Researcher: The target is an HTH-type transcriptional regulator, with this sequence: MKLAEAKAQFIQTWGSLATQWGINKTMAQIHALLLITPNPLSQDDLMEELSISRGNANMNIRELIDWGLVDRVIIPGERKEFFLAEKDIWKVARQIVKERKKRELEPLNKVLEQLQDVEGDKRNAEVKAFTETIGNIRKFTGQADKSLDTLIRADENWFWGSLIKMIK

The starting minibinder is: SEAEEVLEALEELAKENPAAGFDAFLRLMLRIASAIPIAEDEGYDEEEKKEHYREMLKSALKMIREMRKRSQ

Computed backbone of the complex, before any changes:
């Protein structure tokens, strides 16, 4: 497979999968391009390569920086900004997990906390069923919270150490 | 071992489709991070832990193989 063809395939596939991680498609395509490109790229480079507007590129680049996936780079003698993706895949994985927990799980946990205290007779069948359901969901999300906290602290040693422990 | 089969399948997927490989890697990390506290919360003994982890690894292997088929 030729390099240009492989690049296009990677960008398209990364873009298609990223919505499952909570990243919009354009944001993911910018990230993919930066991941596979060895040198920093300017906003104009991103606009040209991906055929996206200046506003769209700017908005998604800022989001990638907020996620900790992309950094600004200063090139001496250059007036425009350049951008470079984090190349450590373990750190990329941790940042994605961290942002998903913050954006998805934490708001859910807050809502569930508020719903656990409903007014009414606790012997009432409807009140009891609702409270039990909320309680069961909170147990699940509490487990998810612990799992994601573990991943946010994880590194390569944790991954291999965990697998070795499971082989025994 | 099941862990070795999972790692081999993940490596093969990543060679064929690096993006799909990364997605499978994230899913595997989540399964591992979930399996350990579940075993502790349920109070599994050592034999129950081994079976719990083995079942998780078998499930992960099936997942990776299915992802490989869809990426082709």
């Amino acid at each position: 497979m030729k390099l240009a063809e492989a690049k296009a395939q990677f960008i398209q596939t990364w873009g298609s999968l990223a919505t499952q991680w909570g990243i919009n498609k354009t944001m993911a395509q910018i990230h993919a391009l930066l991941l596979i490109t060895p040198n920093p790229l300017s906003q104009d480079d991103l606009m040209e390569e991906l055929s996206i507007s200046r506003g769209n590129a700017n908005m998604n680049i800022r989001e990638l920086i907020d996620w900790g996936l992309v950094d600004r780079v200063i090139i001496p003698g250059e007036r425009k900004e350049f951008f470079l993706a984090e190349k450590d895949i373990w750190k990329v994985a941790r940042q994605i997990v961290k942002e998903r927990k913050k954006r998805e799980l934490e708001p859910l946990n807050k809502v569930l906390e508020q719903l656990q205290d409903v007014e009414g007779d606790k012997r009432n069948a409807e009140v009891k069923a609702f409270t039990e359901t909320i309680g069961n969901i909170r147990k699940f999300t509490g487990q998810a919270d612990k799992s994601l906290d573990t991943l946010i602290r994880a590194d390569e040693n944790w991954f291999w150490g965990s697998l070795i422990k499971m082989i025994k | 071992s099941e862990a070795e089969e999972v790692l081999e399948a993940l490596e093969e997927l990543a060679k064929e489709n690096p993006a799909a490989g990364f997605d499978a890697f994230l899913r595997l990390m989540l399964r591992i991070a979930s399996a350990i506290p579940i075993a502790e919360d349920e109070g599994y003994d050592e034999e129950e832990k081994k079976e719990h982890y083995r079942e998780m690894l078998k499930s992960a292997l099936k997942m990776i193989r299915e992802m490989r088929k869809r990426s082709q």

Modeller: All structures and binding outcomes here are computed predictions, not laboratory measurements.

Researcher: The first round is p.Leu7Arg, in the binder's first helix, where leucine rests against target Phe159, Trp160 and Leu163. Would I regret ordering it?

Modeller: No, predicted binding improves, and this becomes the reference, the design later swaps build on. Arg7 keeps Trp160 and forms a salt bridge with target Glu156, while the binder shifts and its first helix reaches target Ile164. A positive charge probably suits this acidic edge of a hydrophobic patch.

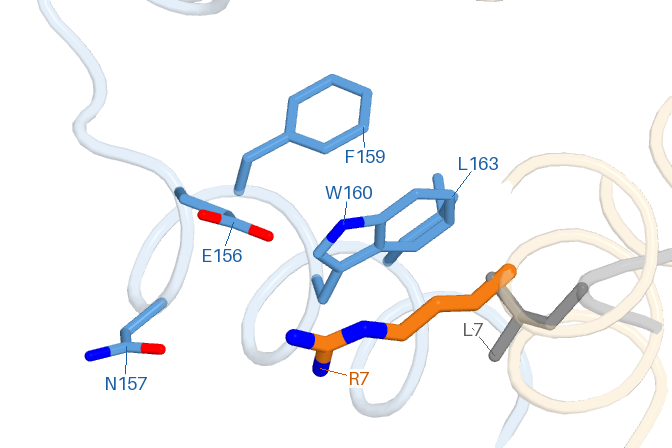
The p.Leu7Arg swap, with the old side chain gray, the new one orange, and target Glu156, Phe159, Trp160 and Leu163 blue. Each close-up shows one of several predicted models, with close polar atoms joined by dashes; the discussion ignores those that don't recur across predictions.

Researcher: In the third helix, binder Lys50 touches target Ile167 and Lys168, hydrogen bonding to the latter's backbone. Rate p.Lys50Arg: helps, hurts, or neutral?

Modeller: Neutral in the prediction, so lysine stays. Arginine touches both residues without the hydrogen bond, suggesting that bond matters little.

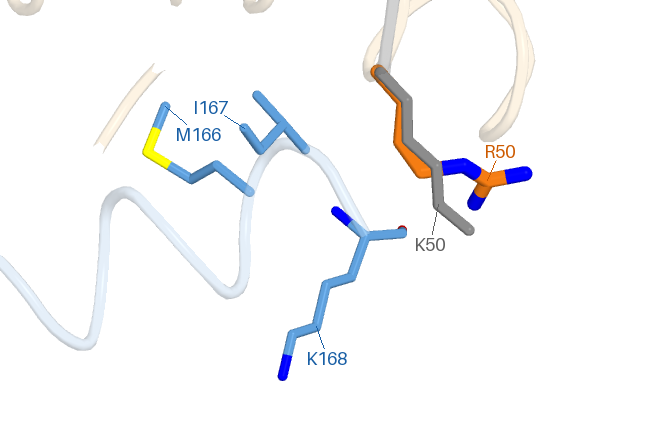
The p.Lys50Arg swap beside target Met166, Ile167 and Lys168.

Researcher: Binder Arg7 pairs with target Glu156 and lies against Trp160. How does p.Arg7Phe fare compared with the reference?

Modeller: It is predicted to fare worse. Phenylalanine keeps Trp160, but the salt bridge goes and the binder shifts, losing target Ile164. An aromatic ring apparently cannot replace the charge.

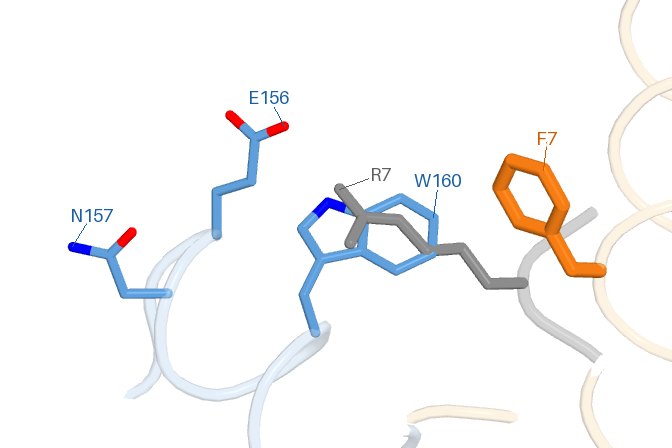
The p.Arg7Phe swap beside target Glu156, Asn157 and Trp160.

Researcher: Is binding impaired by p.Arg7Tyr, replacing that same arginine?

Modeller: Yes, modelled binding is impaired. Tyrosine also touches target Trp160, while the links to Glu156 and Ile164 disappear. Its hydroxyl seems no substitute for a positive charge.

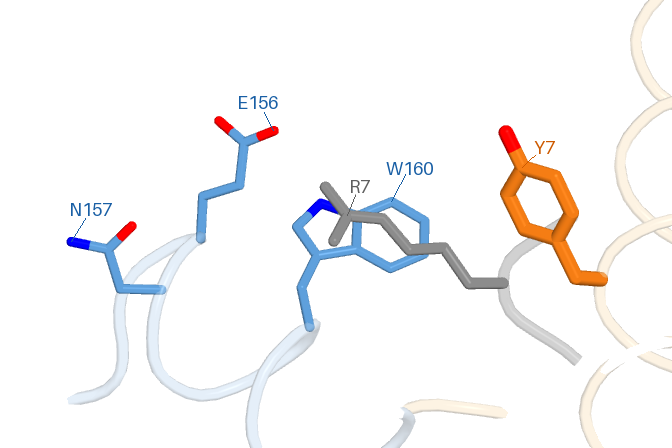
Target Glu156, Asn157 and Trp160 around p.Arg7Tyr.

Researcher: In the second helix, binder Ala33 touches target Leu148. Rate p.Ala33Glu as positive, negative, or null for affinity.

Modeller: Null is the expectation. Glutamate keeps Leu148 and reaches target Lys101, though without a salt bridge. Elsewhere, binder Pro37 gains target Ala144 and binder Arg7 loses its salt bridge, so gains and losses may cancel.

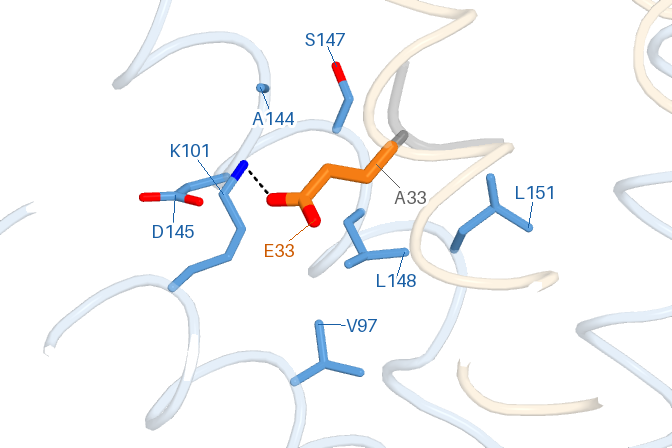
The p.Ala33Glu swap with target Lys101, Ala144, Ser147 and Leu148.

Researcher: What is your verdict on p.Ala33Thr, at that same contact with target Leu148: a help, a hindrance, or neither?

Modeller: Neither, as computed, so alanine stays. Threonine keeps Leu148, and binder Pro37 again reaches target Ala144. The position seems to accept larger side chains without rewarding them.

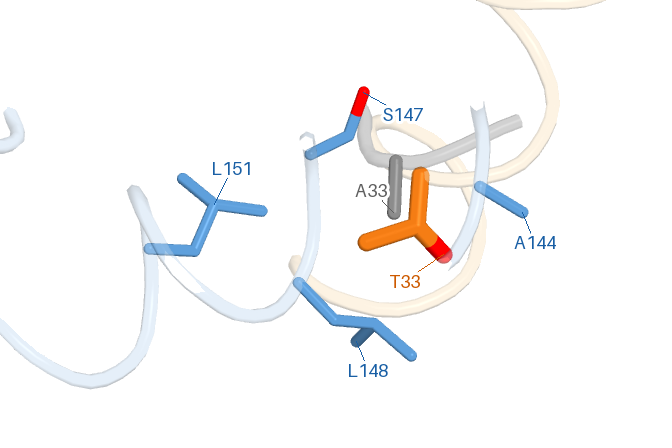
The p.Ala33Thr swap with target Ala144, Ser147, Leu148 and Leu151.

Researcher: Binder Ala19, early in the second helix, sits against target Thr13 and Trp14. Is p.Ala19Phe something I'd regret ordering?

Modeller: Probably; predicted binding gets far worse. The binder cannot be placed reliably, so there are no new contacts to interpret. The ring may simply be too large for the space alanine occupies.

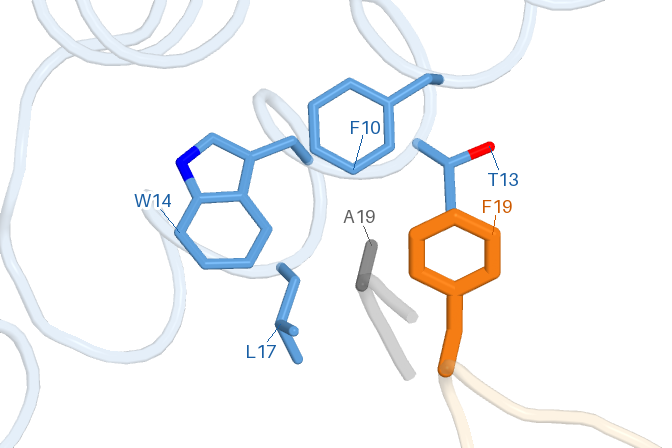
The p.Ala19Phe swap with target Phe10, Thr13, Trp14 and Leu17.

Researcher: Binder Tyr53, in the third helix, leans on target Met166. Does p.Tyr53Ala help, hurt, or make no difference?

Modeller: It hurts predicted binding. The modelled arrangement is too uncertain to read contacts from, but removing the ring plausibly takes away useful packing against Met166.

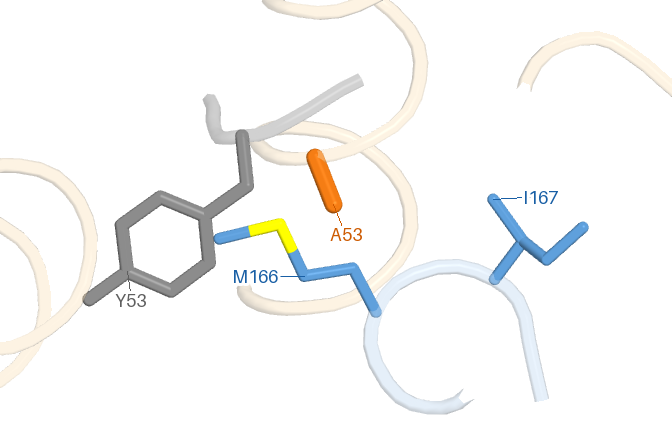
Target Met166 and Ile167 beside p.Tyr53Ala.

Researcher: Back to binder Arg7 and its target partners Glu156 and Trp160. How does p.Arg7Glu compare with the reference?

Modeller: It fares worse in the prediction. Glutamate still touches Trp160, but the salt bridge and the first helix's contacts with target Ile164 are lost. A negative charge near Glu156 is probably unfavorable.

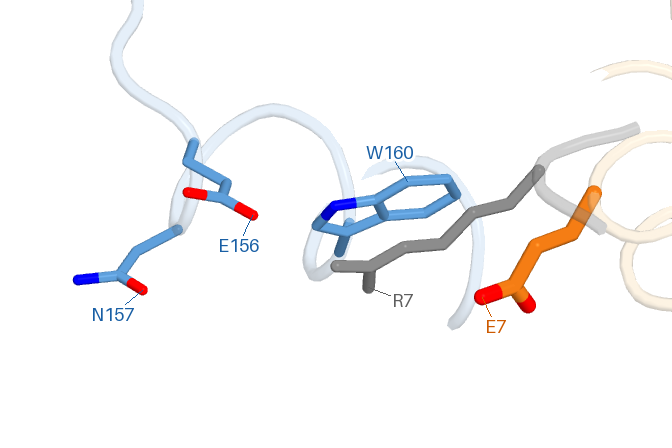
The p.Arg7Glu swap with target Glu156, Asn157 and Trp160.

Researcher: Does p.Arg7Lys, at the same spot, impair binding?

Modeller: No, predicted binding is preserved, and the reference keeps arginine. Lysine touches target Trp160 without a salt bridge to Glu156. That suggests a long, positively charged side chain matters more than the particular bridge.

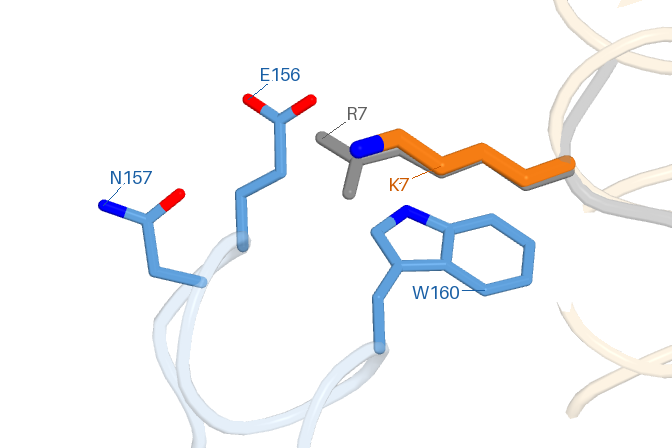
Target Glu156, Asn157 and Trp160 around p.Arg7Lys.

Researcher: Binder Leu30, in the second helix, only grazes target Leu148. Is p.Leu30Tyr positive, negative, or null for affinity?

Modeller: Positive, by the prediction, and Tyr30 joins Arg7 in the reference. Tyrosine settles against target Val97 and Leu148, while binder Pro37 gains target Ala144. The larger side chain likely covers hydrophobic surface that leucine could hardly reach.

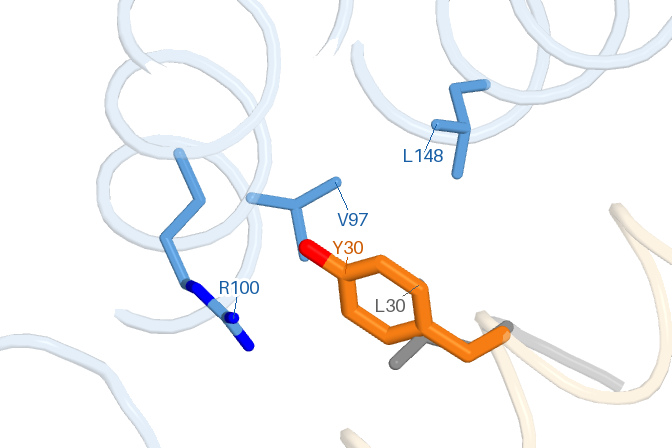
The p.Leu30Tyr swap with target Val97, Arg100 and Leu148.

Researcher: On the same helix, binder Asp23 touches target Leu17 and Trp21 and hydrogen bonds to that tryptophan. Your verdict on p.Asp23Phe: a help, a hindrance, or neither?

Modeller: A hindrance to modelled binding. Phenylalanine spreads over target Trp14, Leu17, Ala18 and Trp21, but cannot make the hydrogen bond, and neighboring binder Phe22 loses Trp21. The added hydrophobic contact apparently fails to repay those losses.

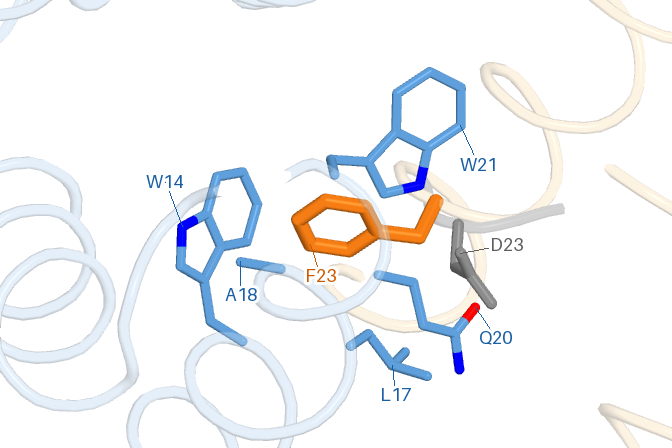
The p.Asp23Phe swap among target Trp14, Leu17, Ala18 and Trp21.

Researcher: Binder Phe25, also in the second helix, contacts target Trp90, Ala93 and Phe159. Would I regret ordering p.Phe25Leu?

Modeller: No, predicted binding improves greatly, and Leu25 enters the reference. Leucine keeps Trp90 and Ala93 but gives up Phe159, while farther along, binder Ile38 gains target Phe140. The local contacts alone don't explain so large a gain; perhaps a smaller side chain lets the helix seat better.

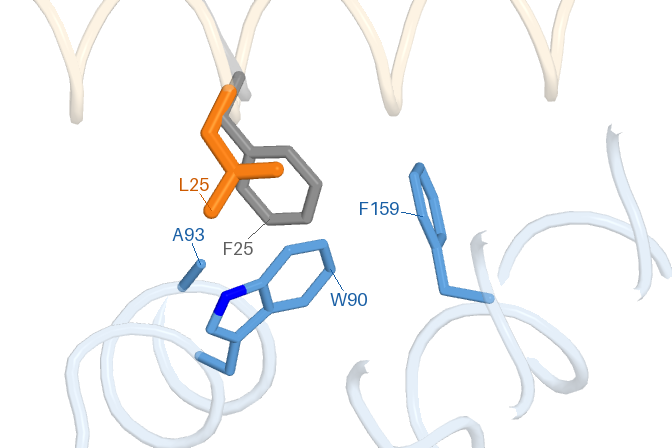
The p.Phe25Leu swap with target Trp90, Ala93 and Phe159.

Researcher: In this reference, binder Lys50 still touches target Ile167 and Lys168, with its hydrogen bond to the backbone. Rate p.Lys50Arg here: helps, hurts, or neutral?

Modeller: Neutral again, as computed, so lysine remains. Arginine keeps both neighbors and drops the hydrogen bond. Either long, basic side chain seems adequate.

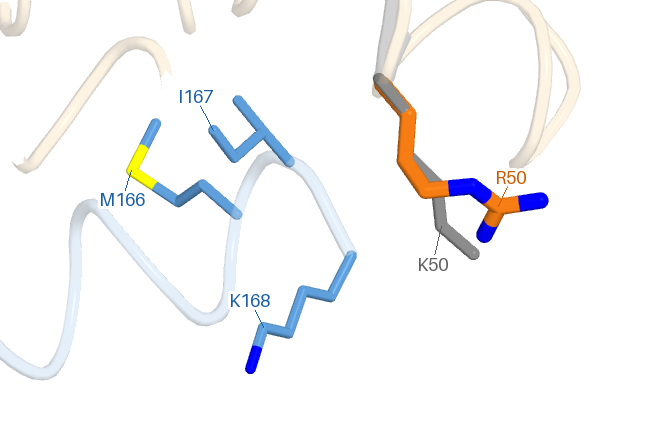
Target Met166, Ile167 and Lys168 around p.Lys50Arg.

Researcher: Binder Leu25 rests on target Trp90 and Ala93. How does p.Leu25Tyr fare against the reference?

Modeller: It is predicted to fare far worse. Tyrosine keeps both and reaches target Phe159, as phenylalanine did, but binder Met29 loses Phe159, and contacts with target Phe10 and Ile167 are lost elsewhere. Both rings trail leucine, suggesting that bulk here disturbs the wider fit.

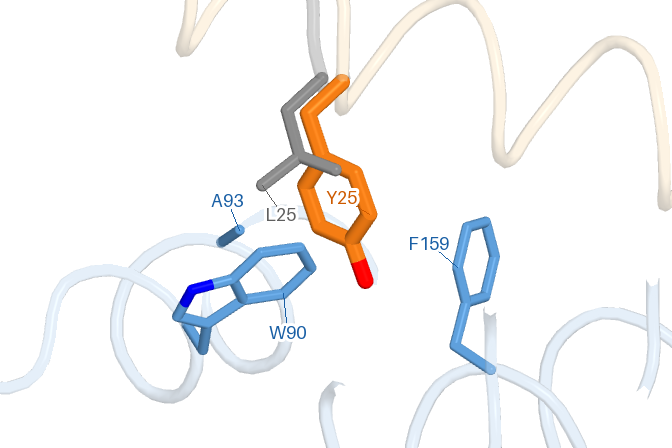
The p.Leu25Tyr swap beside target Trp90, Ala93 and Phe159.

Researcher: With p.Arg7Leu, the starting residue replaces the arginine that contacts target Glu156 and Trp160. Is binding impaired?

Modeller: Yes, predicted binding is severely impaired. Leucine lies against target Phe159, Trp160 and Leu163 again, but the salt bridge is gone and the binder shifts, its Val6 losing Trp160 and its Ala3 losing target Ile164. The positive charge probably helps position the first helix.

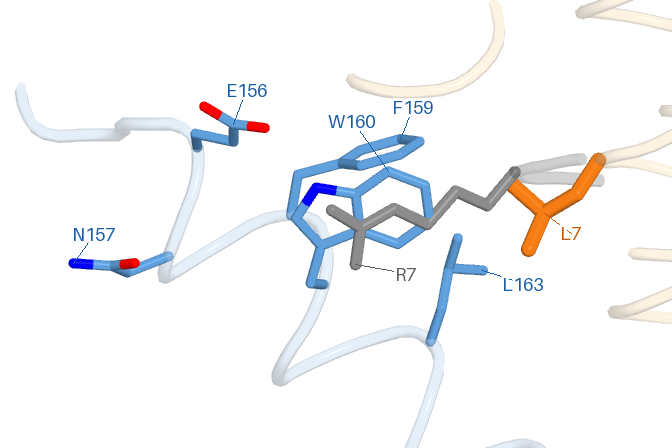
The p.Arg7Leu swap with target Glu156, Phe159, Trp160 and Leu163.

Researcher: Which design comes out best overall?

Modeller: The one carrying p.Leu7Arg + p.Phe25Leu + p.Leu30Tyr, which is predicted to bind far better than the start and has a confidently modelled interface. Its sequence is: SEAEEVREALEELAKENPAAGFDALLRLMYRIASAIPIAEDEGYDEEEKKEHYREMLKSALKMIREMRKRSQ

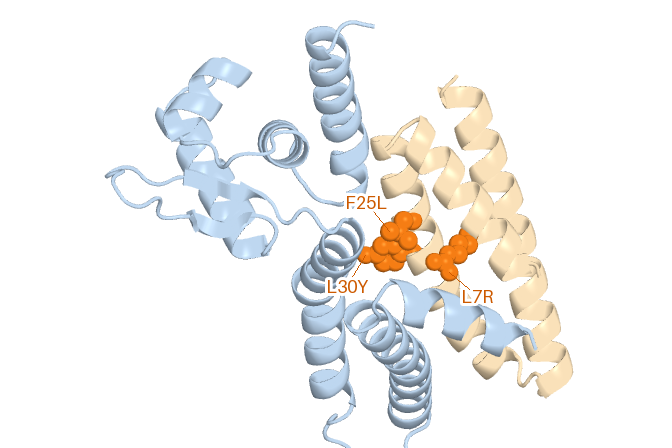
The whole final complex, with the target pale blue, the binder pale orange, and side chains that differ from the start as orange spheres.

Researcher: What does this target want from a binder?

Modeller: The predictions favor a largely hydrophobic second helix with carefully sized side chains. That means leucine at binder position 25 against target Trp90 and Ala93, tyrosine at 30 reaching target Val97 and Leu148, and a small alanine at 19 beside target Thr13 and Trp14. Binder Phe22, Leu26, Met29 and Ile32 also line this face, though no swap tests them.

Around that core, they favor arginine or lysine at binder position 7 near target Glu156 and Trp160, aspartate at 23 hydrogen bonding to target Trp21, and tyrosine at 53 against target Met166. Binder positions 33 and 50 tolerate the swaps tried, without gain.

They disfavor aromatic rings at binder positions 19, 23 and 25, hydrophobic or acidic residues at 7, and trimming 53 to alanine. A side chain that touches more of the target does not necessarily improve predicted binding, so its size and charge should be matched to the site.